# Shaping a helical minibinder around a loop of a Sphingomonas DUF3168 protein

The starting design is a 63-residue minibinder that sets two helices against a loop and the neighbouring strands of its target, a DUF3168 domain-containing protein from Sphingomonas.

Target sequence: MTAREALRAGLMAALRPALTPLGVALFDAVPVRASVPQAVLGEPSDSDWGAAGIEGRELRVVLTLTDEGEQPRRLRTCVQAAEAVGLADVLADGWRVAALSVTATRMGKTGARWTASVEWRVRLWRAGQ

Starting design: PTREELEKELRDFLKKHPGIERKEAKDDFKFLIEEAEKNGLLTADDVKYLLDNFDEIFDEVNS

Here is the predicted structure of the unmutated complex.
């Protein structure tokens, strides 16, 4: 399993309990139809971060949240919940989390919709494989 | 690994991260070589050598 696949699964597992109680429909692919508020976890990008026989990947991934209304109060609550998630120390296929940070959060309105994004930088590593 | 192989590991790491600040690079590399030691890929002497020479090699690569 790639680091991107392990991260996607790990973030979905962390986001689901944080967002589902807020009524957020959470997806890891753009849905054909979905109610608001909704959140879509984008495809992670990654680059080499390893050294000295340690397989390491640095990843960036964006969660995009969408809601409607005159005020983005519900969306702000969802964003704060997303920003606060942590990852398990060990993800699928032995990928270990060395770092997790929110590197950007944005919010804006386009037409009748409020859209927000939360970007994480994640560093994953595995020994000897 | 030989001393030359260890230095190459550090130079390769730094070249993968152009423009990285010294403190960030040192912290990242230190983490990786300490995990390598824990996994039997490097000795404690290897780790000490790399950390003792980090600043010199950093300056050399980013000069």
């Amino acid at each position: 399993m790639t680091a991107r696949e392990a991260l996607r699964a790990g973030l979905m597992a962390a986001l689901r309990p944080a967002l589902t109680p807020l009524g957020v429909a959470l997806f890891d692919a753009v849905p054909v139809r979905a109610s608001v508020p909704q959140a879509v976890l984008g495809e992670p990008s990654d680059s080499d971060w390893g050294a000295a026989g340690i397989e390491g990947r640095e990843l960036r991934v964006v969660l995009t949240l969408t809601d409607e209304g005159e005020q983005p109060r519900r969306l702000r609550t969802c964003v704060q919940a997303a920003e606060a998630v942590g990852l398990a120390d060990v993800l699928a296929d032995g990928w270990r989390v060395a770092a997790l940070s929110v590197t950007a959060t944005r919010m804006g309105k386009t037409g009748a919709r409020w859209t927000a994004s939360v970007e994480w930088r994640v560093r994953l590593w595995r020994a000897g494989q | 690994p030989t001393r030359e192989e260890l230095e190459k590991e550090l130079r390769d790491f730094l070249k993968k991260h152009p423009g990285i600040e010294r403190k960030e690079a040192k912290d990242d590399f230190k983490f990786l070589i300490e995990e390598a030691e824990k996994n039997g890929l490097l000795t404690a002497d290897d780790v000490k050598y790399l950390l003792d020479n980090f600043d010199e090699i950093f300056d050399e690569v980013n000069s």

The target loop runs from Trp49 to Ile54. Binder helix 1 meets it through Glu9, Phe13 and Lys16. Helix 2 lays Leu32 and Ala36 against the same loop and reaches the target's strands, where binder Phe31 touches Ala98 and Trp125, and binder Glu24 pairs with Arg121 and Arg123. Throughout, the binder residues discussed are numbered 42 or below, and the target residues 48 or above.

All structures and outcomes are computed rather than measured, with each effect drawn from a comparison of predicted interfaces. Every design is built from the current lead, initially the starting design, and judged against it.

## Around the target loop

The first design combines N39S and L41Y, where binder Asn39 rests on target Ala127 and Leu41 on target Gly53. It ranks worse. The complex is not modelled with confidence, so contacts cannot explain the loss or assign it to either substitution.

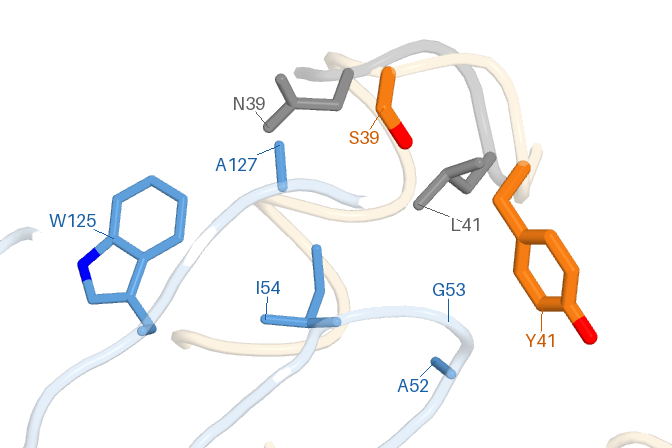
L41Y and N39S are shown near target Gly53, Ile54 and Ala127, with old side chains gray, new ones orange and target residues blue. The close-ups each come from a single predicted structure, whose polar contacts are dashed; some don't hold up in repeat predictions, and the text doesn't count them.

E24Q and L32I alter the glutamate that pairs with target Arg121 and Arg123 and the leucine that covers target Trp49, Gly50, Ala51 and Ile54. Predicted affinity decreases. Neutral Gln24 loses the salt bridges and only grazes Arg123, while Ile32, branched closer to its backbone, no longer reaches Gly50. Either change could account for the result.

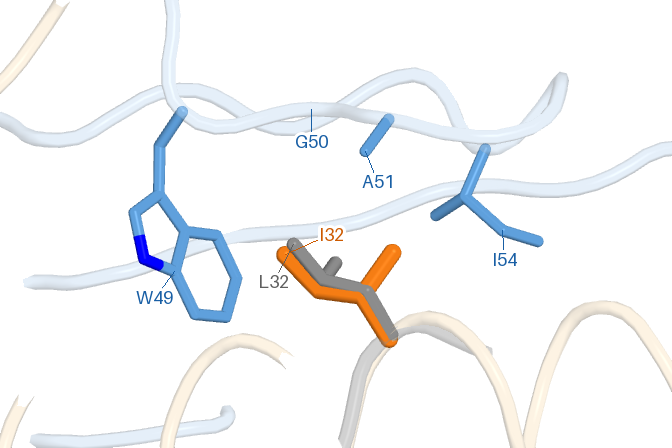
L32I is shown with target Trp49, Gly50, Ala51 and Ile54.

Binder Glu9 hydrogen-bonds to the backbone of target Ala52, and Asn39 touches target Ala127. Changing both, with E9F and N39Y, brings a large predicted loss. No reliable pose emerges, though a phenylalanine side chain cannot form that hydrogen bond, which may contribute.

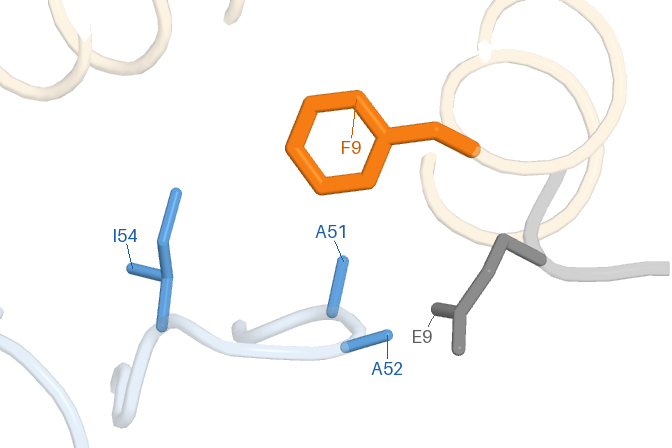
E9F appears beside target Ala51, Ala52 and Ile54.

The next design carries F13Q and L42I, at residues that lie against target Ala51 and Ala52, respectively. It is expected to be a much weaker binder. Its placement is uncertain, but polar glutamine may be a poor replacement for a ring covering nonpolar surface. The effect of Ile42 cannot be separated out.

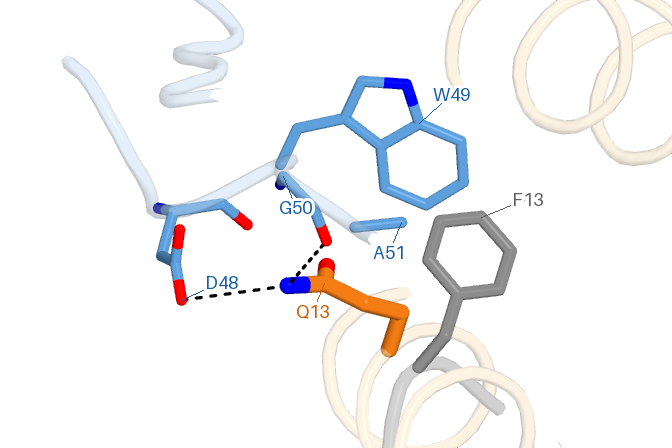
F13Q is drawn with target Asp48, Trp49, Gly50 and Ala51.

E9L replaces the hydrogen-bond partner of target Ala52, while L32W enlarges the residue lying across the target loop. This design ranks far worse and yields no trustworthy geometry. A lost hydrogen bond and crowding by tryptophan are both plausible causes.

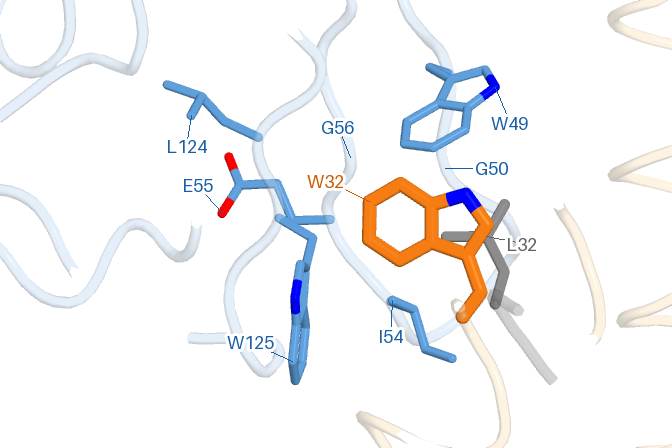
L32W is shown among target residues including Trp49, Gly50, Ile54 and Trp125.

## Beside target Trp49

Binder Asp28 touches target Trp49 and forms a salt bridge with Arg123, whereas Ile33 only brushes target Ala52. With D28L and I33M, predicted affinity falls. The new contacts are uncertain, although leucine would offer no polar group to either Trp49 or Arg123.

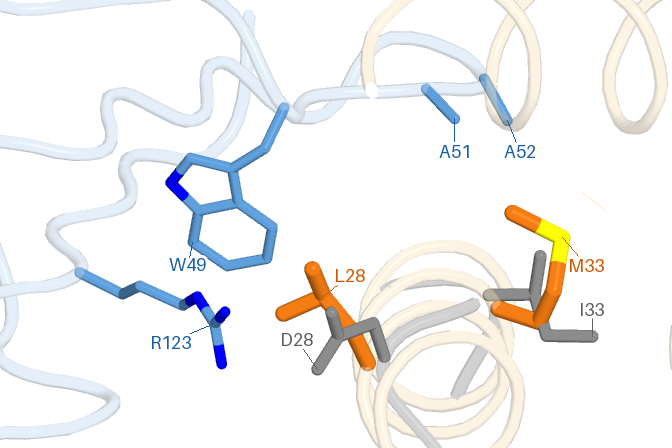
D28L and I33M appear with target Trp49, Ala51, Ala52 and Arg123.

H17M changes only the binder loop histidine that leans on target Trp49. The result is a large predicted loss, with no dependable pose. Methionine has neither histidine's ring nor its polar nitrogens, and this position may prefer a polar side chain.

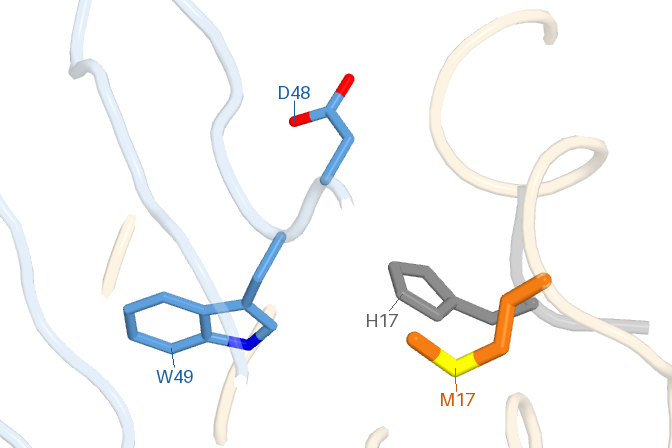
H17M is laid onto the earlier design's pose, beside target Asp48 and Trp49.

H17Q and D28Q put glutamine at both of these positions next to target Trp49, removing the charge that pairs with target Arg123. The design ranks better and becomes the current lead, with both substitutions carried forward. Gln17 makes only glancing contact with Trp49, but Gln28 hydrogen-bonds to it and packs against both it and Arg123. Binder Glu24 also loses its salt bridge to Arg121. The new hydrogen bond may outweigh the lost charge pairs, although neither glutamine is tested alone.

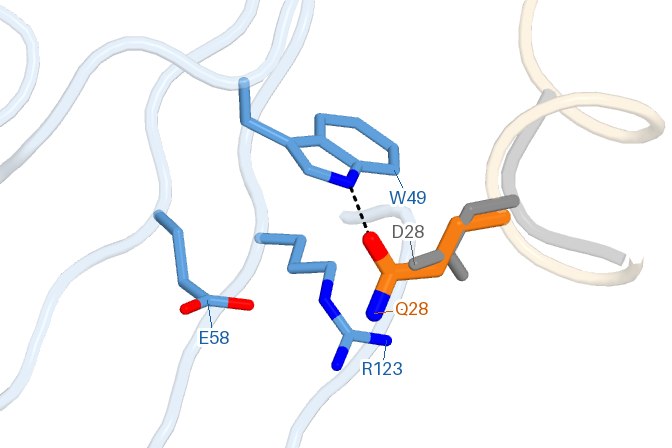
D28Q is shown with target Trp49, Glu58 and Arg123.

## Where the helices meet the loop

Binder Lys16 forms a salt bridge with target Asp48 and a hydrogen bond to the Gly50 backbone, while Leu32 spans the target loop. K16R with L32V ranks far worse than the current lead. No pose is confident enough to show why. Both substitutions preserve chemical class but change reach: arginine is longer and broader at its tip, and valine is shorter.

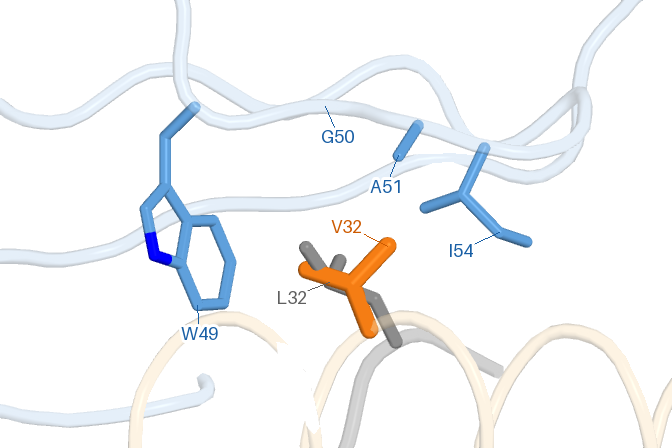
L32V is drawn against target Trp49, Gly50, Ala51 and Ile54.

Q28E and F29L change the glutamine bonded to target Trp49 and the phenylalanine resting on target Ala51. Predicted affinity drops sharply, and the binding geometry is unresolved. Glutamate might seem a natural partner for target Arg123, but any such benefit fails to carry this pair, and the smaller Leu29 may cost packing.

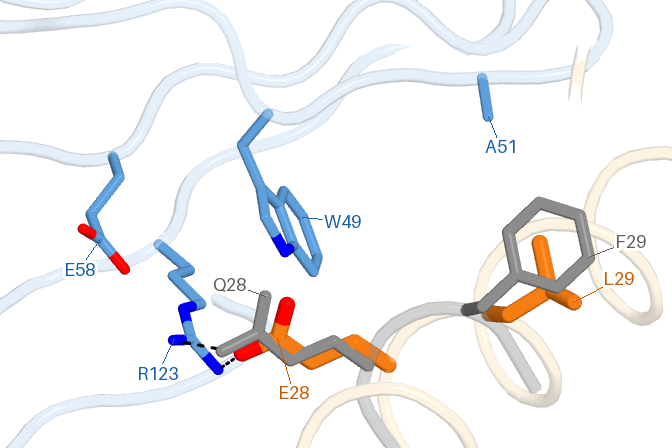
Q28E and F29L appear with target Trp49, Ala51, Glu58 and Arg123.

In the current lead, binder Phe13 lies against target Trp49. With F13L alone, the design is expected to bind much more weakly. It cannot be placed reliably, but since leucine is also nonpolar, the size or flat face of an aromatic ring probably matters here.

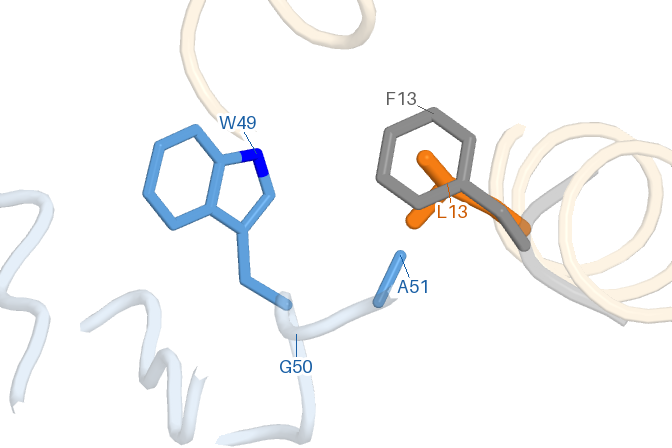
F13L is shown beside target Trp49, Gly50 and Ala51.

E9Y exchanges the glutamate that touches target Ala52 and bonds to its backbone for a tyrosine. A large predicted loss follows. With no settled pose the reason is tentative: tyrosine can hydrogen-bond, but its bulky ring may hold the hydroxyl away from the spot that glutamate reaches.

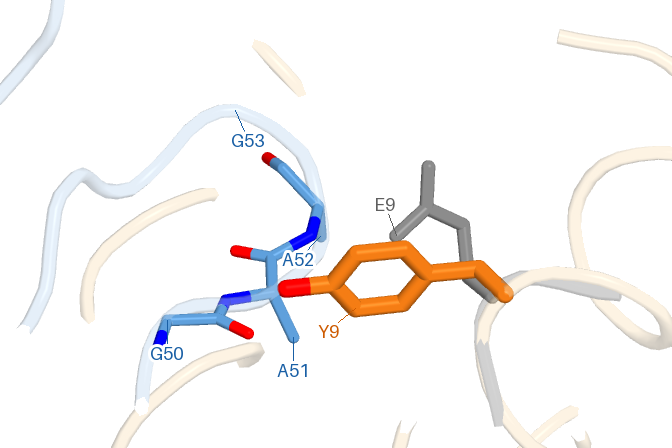
E9Y is overlaid on the earlier design's pose, near target Gly50, Ala51, Ala52 and Gly53.

## The loop tip and the target's C-terminal segment

Binder Glu35 lies against target Ile54 and Trp125, and Leu41 against target Gly53. The design with E35Q and L41A ranks worse. Gln35 keeps the same packing, but Ala41 leaves Gly53 and only skims Ala52, and binder Asn39 loses contact with Ala127. Thinner packing at this edge is a likely cause, though the lost charge could also count.

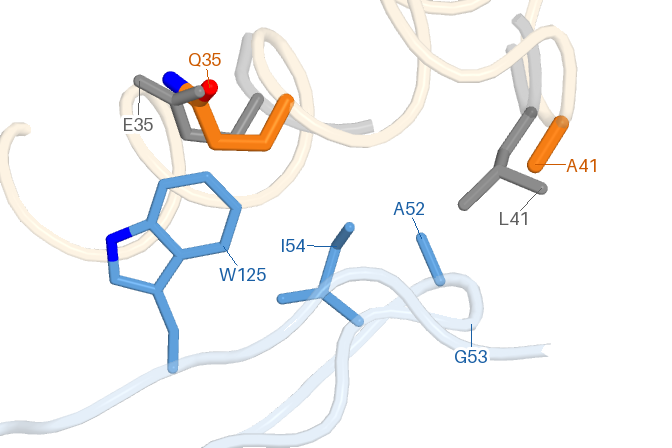
E35Q and L41A are drawn with target Ala52, Gly53, Ile54 and Trp125.

F13W and L41Y enlarge the residues that touch target Trp49 and Gly53, respectively. Predicted affinity increases greatly, and both substitutions pass into the current lead. Trp13 packs against Trp49 and Ala51 and hydrogen-bonds to the Trp49 backbone. Tyr41 covers Gly53 and Ile54 and hydrogen-bonds to the backbone of Gly128.

Each ring combines a broad surface with a polar group, which probably suits a site rich in small residues and accessible backbone. The credit belongs to the pair. L41Y also appears in the earlier predicted loss alongside N39S, so it does not guarantee a gain.

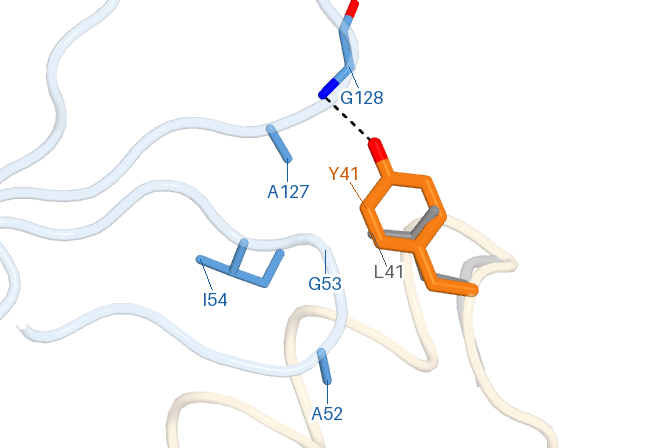
L41Y is shown with target Ala52, Gly53, Ile54, Ala127 and Gly128.

E9F now comes with Q17N, replacing the partner of the target's Ala52 backbone and shortening a glutamine that grazes target Asp48 and Trp49. This design ranks far worse. Its contacts cannot be read with confidence, but the result agrees with the other replacements of Glu9.

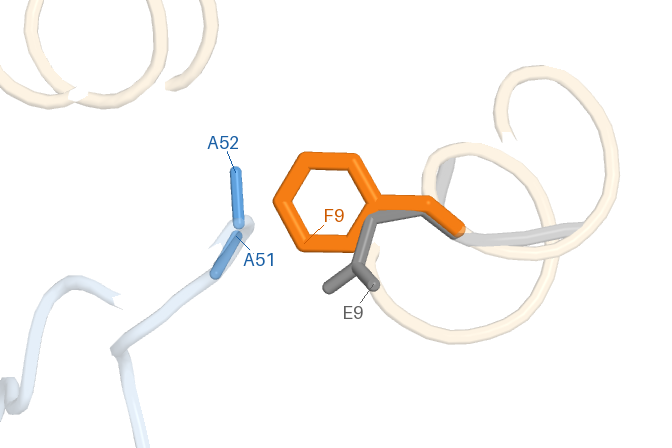
E9F is placed on the earlier design's pose, next to target Ala51 and Ala52.

E9S alone puts a small polar residue in place of the glutamate bonded to target Ala52. The design is expected to be a weaker binder. Ser9 scarcely reaches Ala52 and the hydrogen bond is gone, suggesting that this position needs length as well as polarity.

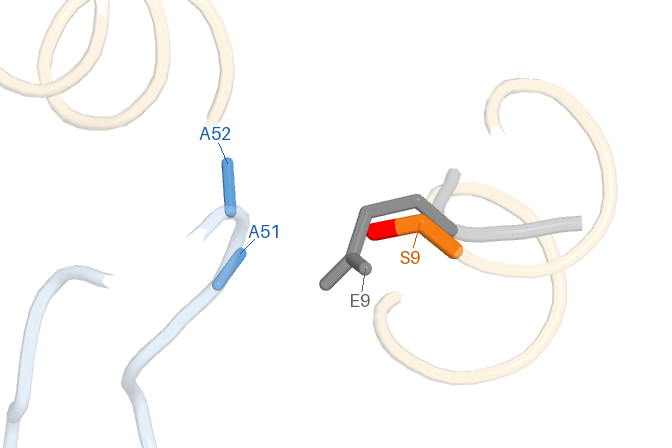
E9S appears beside target Ala51 and Ala52.

E9H and Q17H place histidine at the contact with target Ala52 and restore it where Gln17 brushes target Asp48 and Trp49. The predicted loss is large, and the pose is unclear. Because the starting design accommodates His17, suspicion falls more on His9, though this design does not isolate it.

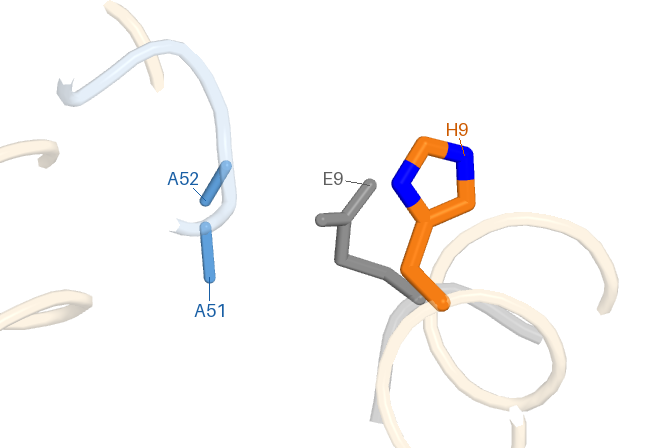
E9H is superimposed on the earlier design's pose, with target Ala51 and Ala52.

N39Y alone changes the helix 2 asparagine that touches target Ala127. It gives a predicted gain and is kept. Tyr39 holds the Ala127 contact and also reaches target Trp125, while binder Phe29 loses its contact with Ala51. The added aromatic packing probably explains the gain. It also suggests that E9F drives the loss when the two are combined, although that design has a different background.

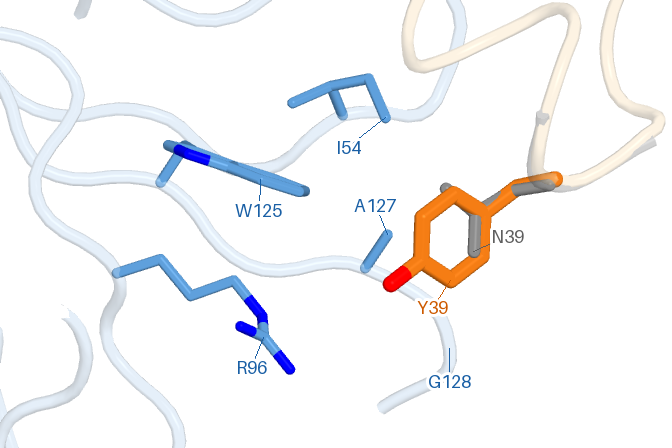
N39Y is shown with target Ile54, Arg96, Trp125, Ala127 and Gly128.

## The interface as a whole

The best design overall carries F13W, H17Q, D28Q, N39Y and L41Y. It ranks far better than the start and has a confidently modelled interface, in which binder Glu24 again pairs with both target Arg121 and Arg123.

Final design: PTREELEKELRDWLKKQPGIERKEAKDQFKFLIEEAEKYGYLTADDVKYLLDNFDEIFDEVNS

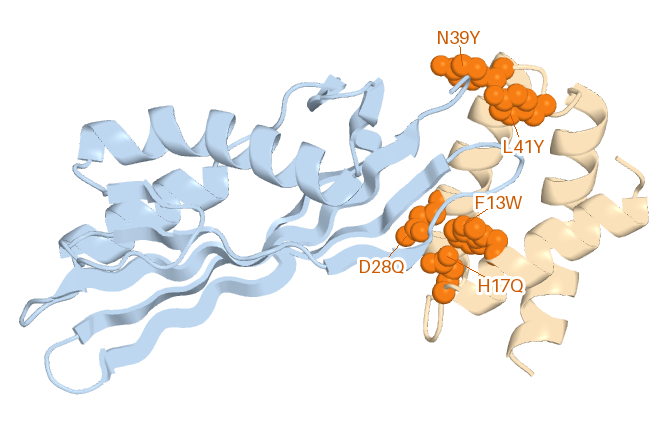
The whole final complex is shown with the target pale blue, the binder pale orange and the side chains that differ from the start as orange spheres.

The predictions favor a binder that packs around the target's Trp49 to Ile54 loop while hydrogen-bonding to its backbone. On helix 1, that means glutamate at 9 for target Ala52, tryptophan at 13 for Trp49 and Ala51, and lysine at 16 for Gly50 and the charge of Asp48. On helix 2, they favor glutamate at 24 by the target's arginines, leucine at 32 across the loop, and glutamine at 28 beside Trp49, together with glutamine at loop position 17. Binder Phe31, Glu35, Ala36 and Leu42 supply further packing, and tyrosines at 39 and 41 extend it toward target Trp125, Ala127 and Gly128.

The clearest changes to avoid, each a predicted loss on its own, are tyrosine or serine at 9, leucine at 13 and methionine at 17. Designs that reshape Leu32, replace Lys16, neutralize Glu24 or shrink position 41 also rank worse, though that evidence comes only from paired substitutions. Overall, the predictions favor side chains that can both cover this loop and place a polar group where it offers a hydrogen bond.